Designing a minibinder against a cupredoxin-like protein

The target, a cupredoxin-like domain-containing protein from Alicyclobacillus: MFQRQARTWPRLAAAAAAVWLGAAMAPQAAAHAATVSYRVVTNEITAKQADGSEKQVYRFDPAVYVATEGDDVELHLFGLKGHDHPFVLEGYNLKGVVHRNEETVLRFQADKPGFFRLLCTAHADAAHEGPMEAYLVVVPKRG

The starting binder, 74 residues long: MKELAEQFLELVEEVDGDAPPEAVIAFLSFLFPEEEVAKFAVEYRRLMSEGTPESKKEAKNYLINFLREYLERQ

A model of the two together, with the target as the first chain:
Amino acid sequence: MFQRQARTWPRLAAAAAAVWLGAAMAPQAAAHAATVSYRVVTNEITAKQADGSEKQVYRFDPAVYVATEGDDVELHLFGLKGHDHPFVLEGYNLKGVVHRNEETVLRFQADKPGFFRLLCTAHADAAHEGPMEAYLVVVPKRG
Amino acid sequence: MKELAEQFLELVEEVDGDAPPEAVIAFLSFLFPEEEVAKFAVEYRRLMSEGTPESKKEAKNYLINFLREYLERQ
């Protein structure tokens, strides 16, 4: 059993290496068009205040998305809690609205490294049941 | 995982402004065991919350050293 697997591995690795060698020109950047995808919900947390009252705080869950420079990114944003969540992805200047019980898909290429805030503009700070934020972290490509 | 930590270190060193504390901690939680991140986060948040240029520089150096020590063990 191990001998068959070991022989298969070297041949598959050699084929992968051949494809790598063939990608020395501009199509190598296109061949690196990996897609990273995140499923995100709008969530609501009840926070108890010092006076015993309750306050709702909205958030994106998960709150961090990691990509490498050059990746295609898909954020599948589902409206689980709240009504409409108008949003902006700062730095990429992408905007939209997550409607209640609907999915909004944000598709873009991560073409610059950095930290980029996804913010619901209806819940931008503590006075407005927020800040409802998440972060896209784009790490630089190697090489 | 080693490669991603190296890429993140490069990002942290190149960024002109402050990396958002929540983004840093969430990224580290992606790569590191929860206990290590929790210990790191206590001191990192303390330094960032002081808000002076000096404490923010110290926080950045603390992060850089955390990543470099990890990379030395790899």
């Amino acid at each position: 059993m191990f001998q068959r697997q070991a022989r298969t591995w070297p041949r598959l690795a050699a084929a992968a290496a051949a494809v790598w060698l063939g990608a020395a020109m501009a199509p190598q950047a296109a061949a690196h068009a990996a897609t990273v995808s995140y499923r995100v919900v709008t969530n609501e947390i009840t926070a108890k205040q010092a006076d015993g009252s309750e306050k709702q705080v909205y958030r994106f869950d998960p709150a961090v998305y990691v990509a490498t420079e050059g990746d295609d990114v898909e954020l599948h944003l589902f409206g689980l809690k709240g009504h409409d969540h108008p949003f902006v992805l700062e730095g990429y200047n992408l905007k939209g609205v997550v409607h209640r019980n609907e999915e909004t898909v944000l598709r873009f290429q991560a073409d610059k490294p950095g930290f980029f805030r996804l913010l619901c503009t209806a819940h931008a700070d503590a006075a407005h049941e927020g800040p409802m934020e998440a972060y896209l972290v784009v790490v630089p490509k190697r090489g | 995982m080693k490669e991603l930590a190296e890429q993140f270190l490069e990002l942290v060193e190149e960024v002109d402004g402050d990396a958002p504390p929540e983004a840093v901690i969430a990224f580290l939680s992606f790569l590191f065991p929860e206990e290590e991140v929790a210990k790191f986060a206590v001191e990192y948040r303390r330094l960032m919350s002081e808000g002076t240029p000096e404490s923010k520089k110290e926080a950045k150096n603390y992060l850089i050293n955390f990543l470099r020590e990890y990379l030395e063990r790899q």

The site is a largely hydrophobic patch of target strands bearing Val64, Val66, Phe115, Tyr135, Val137 and Val139, bordered by the loop residues Pro113, Pro140 and Arg142. The binder covers it with two helices and the loop between them.

All structures and shifts in binding described here are computed, and none has been checked by experiment. Each design is made from, and compared with, the best so far, called the baseline.

1. What happens with Q7F in helix 1 and A26W and F27I in helix 2? Prediction: This is a much poorer predicted binder, with no reliable placement on the target. In the baseline, Gln7 hydrogen-bonds to the backbone of target Pro140, while Ala26 and Phe27 cover target valines. A phenylalanine side chain cannot make that bond, though any of the three changes could be responsible.

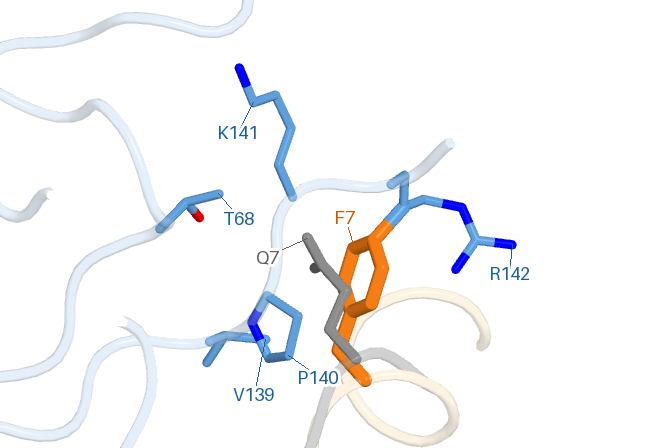
Q7F near target Val139, Pro140 and Arg142, with the old side chain gray, the new one orange and target residues blue. In every panel, a dashed line is a polar contact in that particular model; the text goes by what most predictions agree on, which may be fewer bonds.

2. How do E3D, Q7M and the loop change A19L fare? Prediction: They give a much poorer predicted binder. Met7 still lies against target Val139 and Arg142 but lacks the hydrogen bond, suggesting that packing alone is insufficient here. The shorter Asp3 hardly reaches target Arg142, Leu19 stays on target Phe115, and Phe30 leaves target Val66.

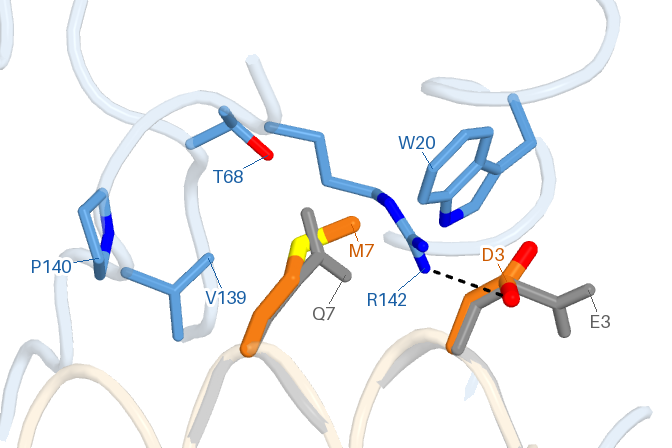
Q7M and E3D beside target Val139, Pro140 and Arg142.

3. What about F8K in helix 1 with P20Y in the loop? Prediction: The result is a far poorer predicted binder whose position is uncertain. Baseline Phe8 rests on target Phe115, Val137 and Val139, and Pro20 on target Phe115 and Tyr135. Burying a lysine's charge in so oily a patch is probably costly.

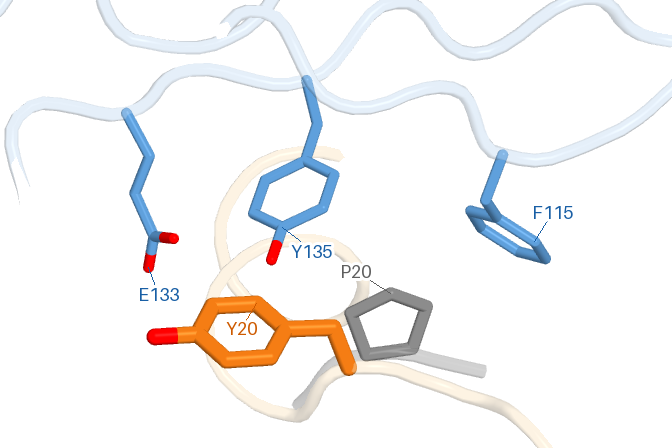
P20Y, overlaid on the baseline pose, with target Phe115, Glu133 and Tyr135.

4. Where do Q7H and P20M lead? Prediction: They lead to a much poorer predicted binder, without a dependable model of the complex. Histidine can donate a hydrogen bond, but its ring may not reach the target backbone as glutamine does. Replacing Pro20 may also loosen the binder's loop.

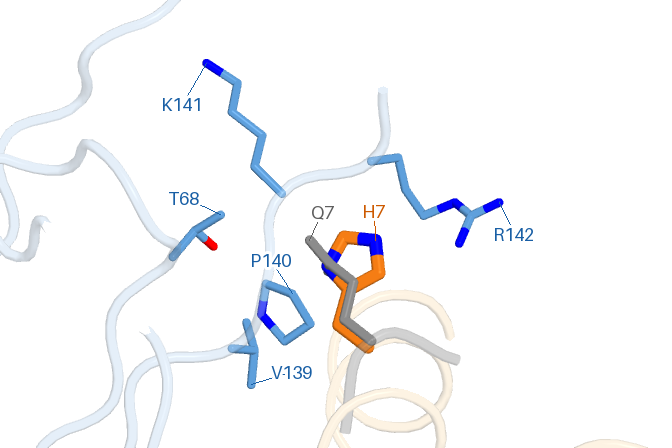
Q7H near target Val139, Pro140 and Arg142.

5. What follows from E6F, L11Q and V15H? Prediction: The design is a far poorer predicted binder, and it sits differently. Glu6's salt bridge to target Arg142 disappears, and neither Phe6 nor His15 finds a steady partner. Leu11's packing against target Pro113, Gly114 and Phe115 gives way to a hydrogen bond from Gln11 to the Phe115 backbone, probably a bad exchange.

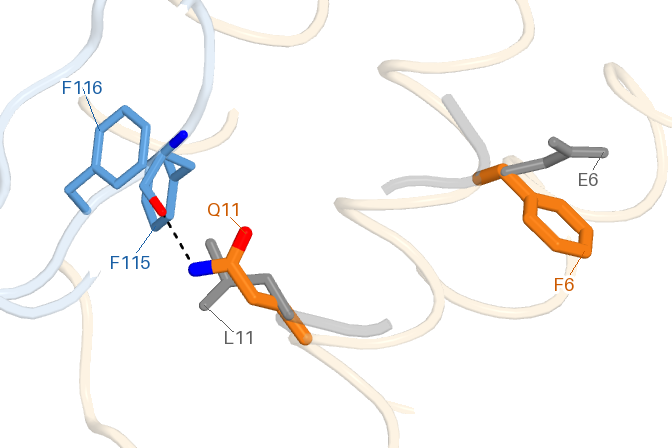
L11Q and E6F with target Phe115 and Phe116.

6. How does the binder respond to Q7W, A23L and F30M? Prediction: It becomes a much poorer predicted binder, and no trustworthy arrangement emerges. Gln7 is again replaced, as is the Phe30 ring on target Val66. Ala23 sits against target Phe115 and Tyr135, where leucine may be too large.

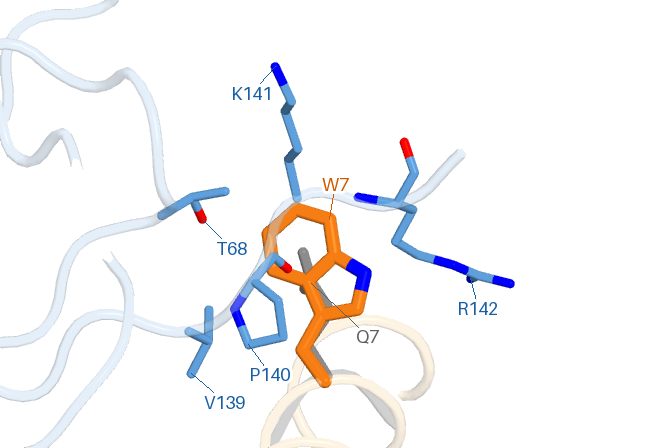
Q7W, overlaid on the baseline pose, with target Val139, Pro140 and Arg142.

7. What do V15F in the loop and F30R in helix 2 do? Prediction: They make a better predicted binder, which becomes the baseline. Val15 has no lasting contact, whereas Phe15 reaches target Gly114 and Phe115, and binder Val24 now meets Phe115 too. Arg30 keeps the contact with target Val66, as arginine's long hydrocarbon stem allows. Fuller burial of target Phe115 may help, but the two changes cannot be separated.

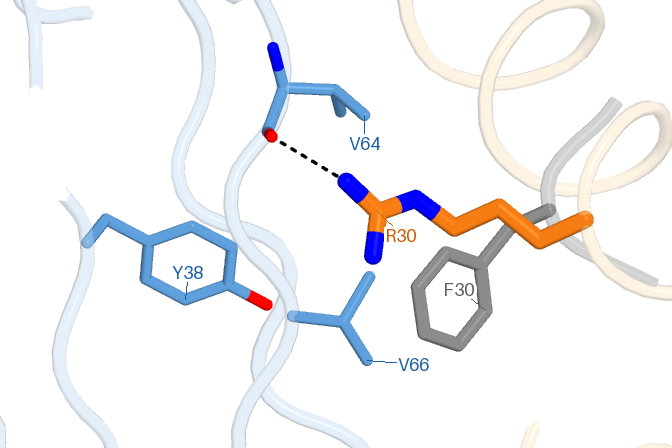
F30R beside target Tyr38, Val64 and Val66.

8. What is the effect of E3F and L4A, early in helix 1? Prediction: A poorer predicted binder results. Glu3 touches target Arg142 and Leu4 touches target Val139, and neither replacement holds a contact. Alanine is presumably too short to span the gap.

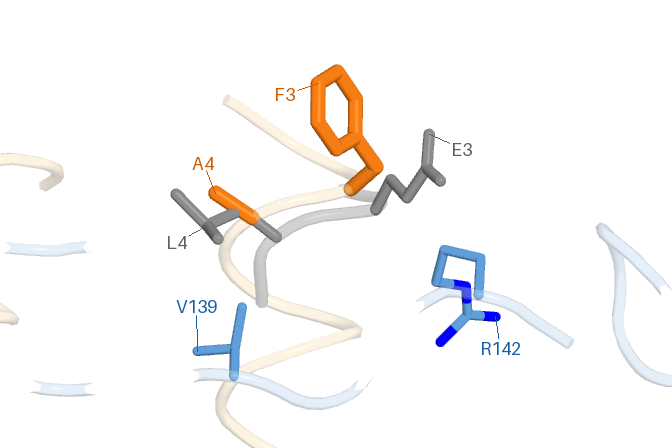
E3F and L4A with target Val139 and Arg142.

9. How do E6I, E10D and F15L compare? Prediction: This is about as good a predicted binder as the baseline, which stays. Both glutamates' salt bridges to target Arg142 go, although Ile6 still leans on it, and Asp10 only grazes target Pro140. Leu15 keeps target Phe115 but not Gly114, and Arg30 gains target Val64. The salt bridges appear dispensable, and position 15 seems not to require a ring.

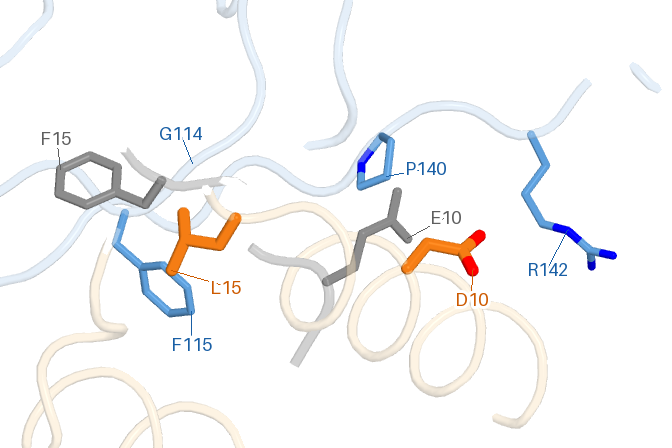
F15L and E10D with target Gly114, Phe115, Pro140 and Arg142.

10. What comes of L11I, F15I and F27Y? Prediction: Together they yield a much poorer predicted binder that cannot be placed with confidence. Leu11 and Phe15 both fit against target Gly114 and Phe115, and isoleucine's branch near the backbone may spoil that fit. Tyr27 adds a hydroxyl where Phe27 meets target Val66, Val137 and Val139, whose side chains offer it no partner.

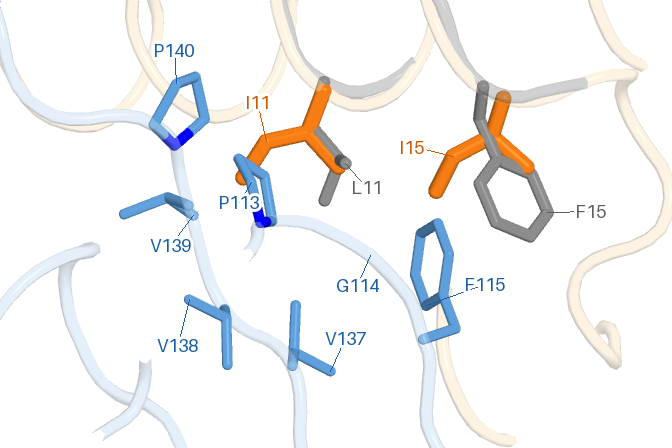
L11I and F15I, overlaid on the baseline pose, with target Pro113, Gly114 and Phe115.

11. And L4M with P20R? Prediction: The pair makes a far poorer predicted binder. Met4 keeps target Val139 and adds Val66. Arg20 retains target Tyr135 but gives up Phe115 and lies against target Arg117. Repulsion between these positive charges, along with the loss of proline, is a plausible cause.

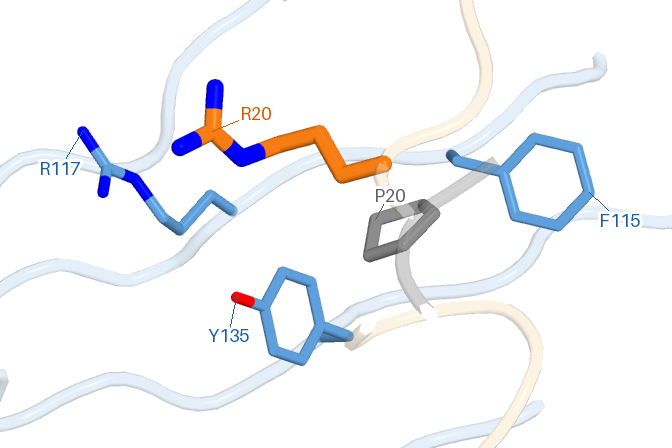
P20R with target Phe115, Arg117 and Tyr135.

12. What if the changes are Q7Y and A26M? Prediction: The design is a much poorer predicted binder. Tyr7 preserves the packing on target Val139 and Arg142 but loses the bond to target Pro140, as methionine does. Met26 touches target Ala63 as well as Val64, while Arg30 comes off target Val66, so the added bulk may displace helix 2.

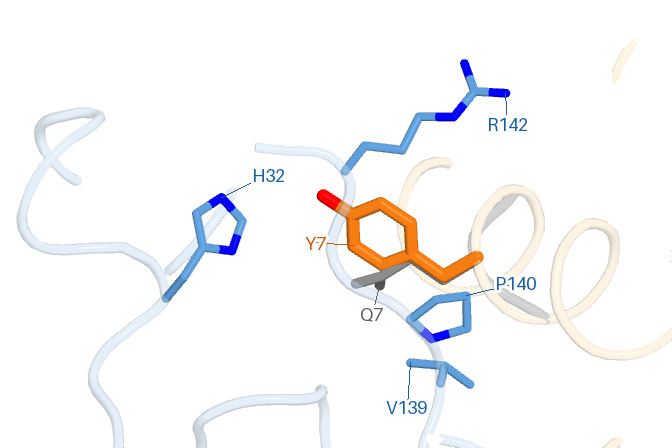
Q7Y beside target Val139, Pro140 and Arg142.

13. How do E10P and F15Y turn out? Prediction: A far poorer predicted binder emerges. Pro10 loses Glu10's contacts with target Pro140 and Arg142, and Tyr15 keeps only target Phe115. Although Leu11 gains target Pro140, Leu4 leaves target Val139, and Gln7 loses its hydrogen bond and its contact with target Arg142. Proline lacks the amide hydrogen a helix needs, so it probably distorts helix 1.

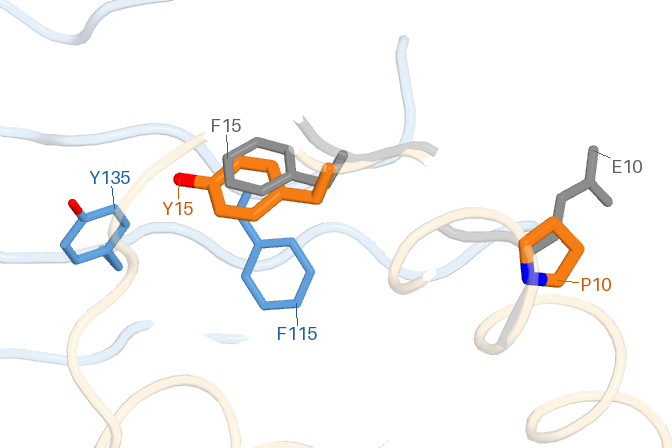
F15Y and E10P with target Phe115 and Tyr135.

14. What do E14R in helix 1 and A26G in helix 2 bring? Prediction: This is a better predicted binder, and both changes join the baseline. Unlike Glu14, Arg14 brushes target Pro113 and Pro140, while Gly26 touches target Val64 more lightly than alanine does. Such faint contacts do not explain the gain.

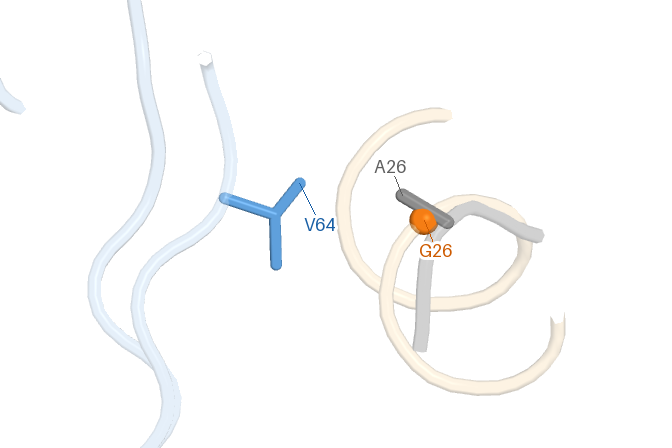
A26G beside target Val64.

15. What happens with F8V and P20K? Prediction: They produce a much poorer predicted binder that shifts on the site. Val8 keeps target Phe115 but misses Val137 and Val139, and Lys20 leaves the target's aromatic rings to graze target Glu90. Binder Leu4, Leu11 and Val12 find new contacts, but Gln7's hydrogen bond is among those lost. Phe8 and Pro20 may help hold the binder in register.

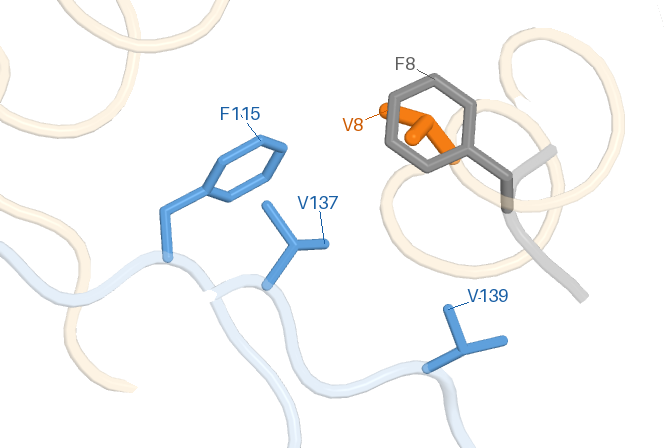
F8V with target Phe115, Val137 and Val139.

16. Where do E3L and A19P leave the design? Prediction: It is neither a better nor a poorer predicted binder to any clear degree, so the baseline stands. Leu3 takes over the contact with target Arg142, and Pro19 the one with target Phe115. Binder Val24 loses target Phe115, and binder Glu22 nears the like-charged target Glu133. Both changed positions seem to allow some variety.

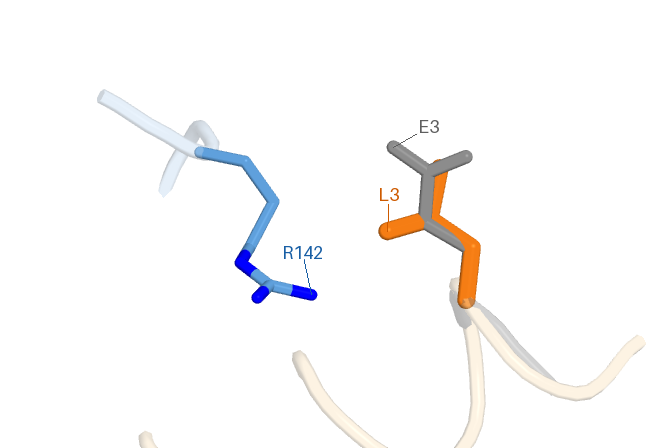
E3L beside target Arg142.

17. What about E22I, F27V and L31I, all in helix 2? Prediction: The three give a better predicted binder and are carried forward. Ile22 skims target Ala63 and Glu133 in addition to Val64 and Tyr135. Val27 keeps only Val137 of Phe27's target valines, and position 31 has no steady contact before or after. Phe8 also loses target Val137, and Val24 target Phe115, so added packing is an unlikely explanation. Removing a negative charge near target Glu133 may contribute.

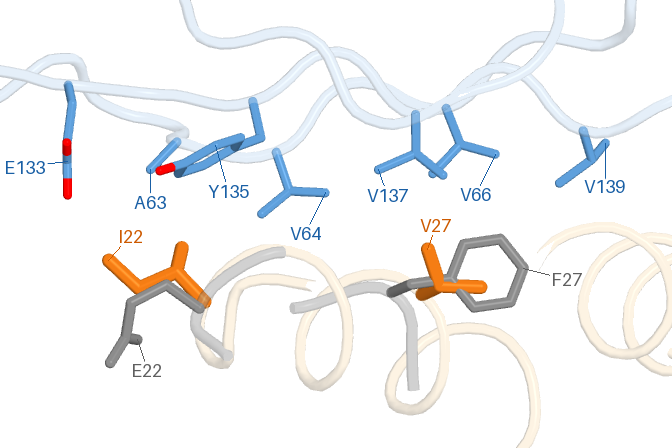
F27V and E22I with target Val64, Val66, Glu133, Tyr135 and Val137.

18. How do E6Q and A23V fare? Prediction: The outcome is a poorer predicted binder. Glu6 has no stable contact in this baseline, and Gln6 only just reaches target Arg142. Val23 meets target Phe115 and Tyr135 as alanine does, but Pro20 loses its hold on Phe115. The larger side chain may wedge the loop away.

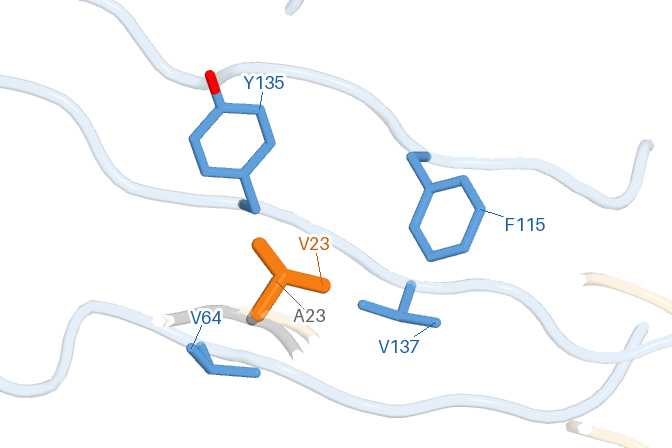
A23V with target Val64, Phe115, Tyr135 and Val137.

19. What results from L4W and E10W? Prediction: The two tryptophans make a poorer predicted binder. Trp4 keeps target Val139 and adds Val66, and Trp10 stays on target Pro140. The contacts give no clear reason for the decline.

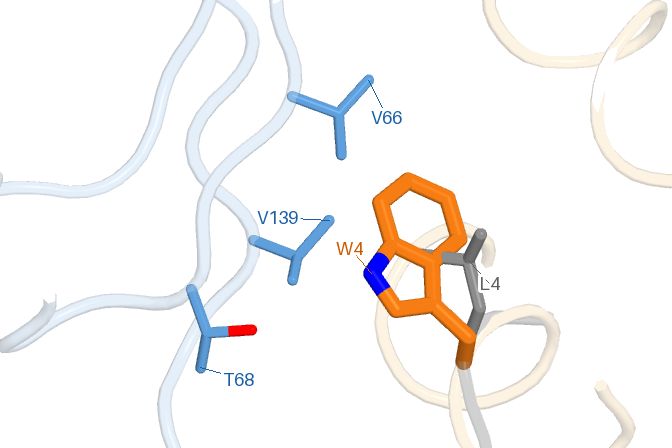
L4W with target Val66, Thr68 and Val139.

Design 17 is the best overall and a far better predicted binder than the start. It carries E14R, V15F, E22I, A26G, F27V, F30R and L31I, and its interface is modelled with confidence.

Its sequence: MKELAEQFLELVERFDGDAPPIAVIGVLSRIFPEEEVAKFAVEYRRLMSEGTPESKKEAKNYLINFLREYLERQ

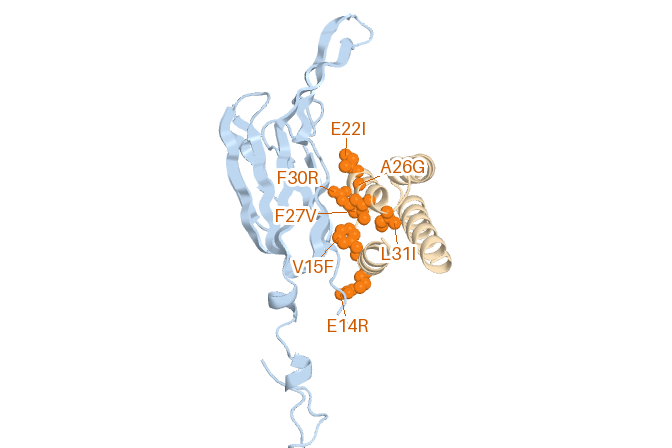
The final complex, with the target pale blue, the binder pale orange and side chains that differ from the start as orange spheres.

What, then, does this target want? Every design combines changes, so each preference is an inference. The predictions favor a hydrophobic collar around target Phe115, built from binder Phe8, Leu11, Ala19, Pro20, a small Ala23, and phenylalanine or leucine at position 15. Binder Leu4 and Phe8 cover target Val139, and Val27 covers target Val137.

At the edges, the predictions favor polar side chains that both pack and hydrogen-bond. Binder Gln7 bonds to the backbone of target Pro140, and every design replacing it is a much poorer predicted binder. In the final model, binder Arg30 lies on target Val66 while bonding to target Tyr38 and the Val64 backbone. Salt bridges to target Arg142 seem optional.

The predictions argue against replacing binder Gln7, Phe8, Leu11 or Pro20, adding bulk at positions 23 and 26, putting proline in the middle of helix 1, or bringing like charges close to target Arg117 and perhaps Glu133.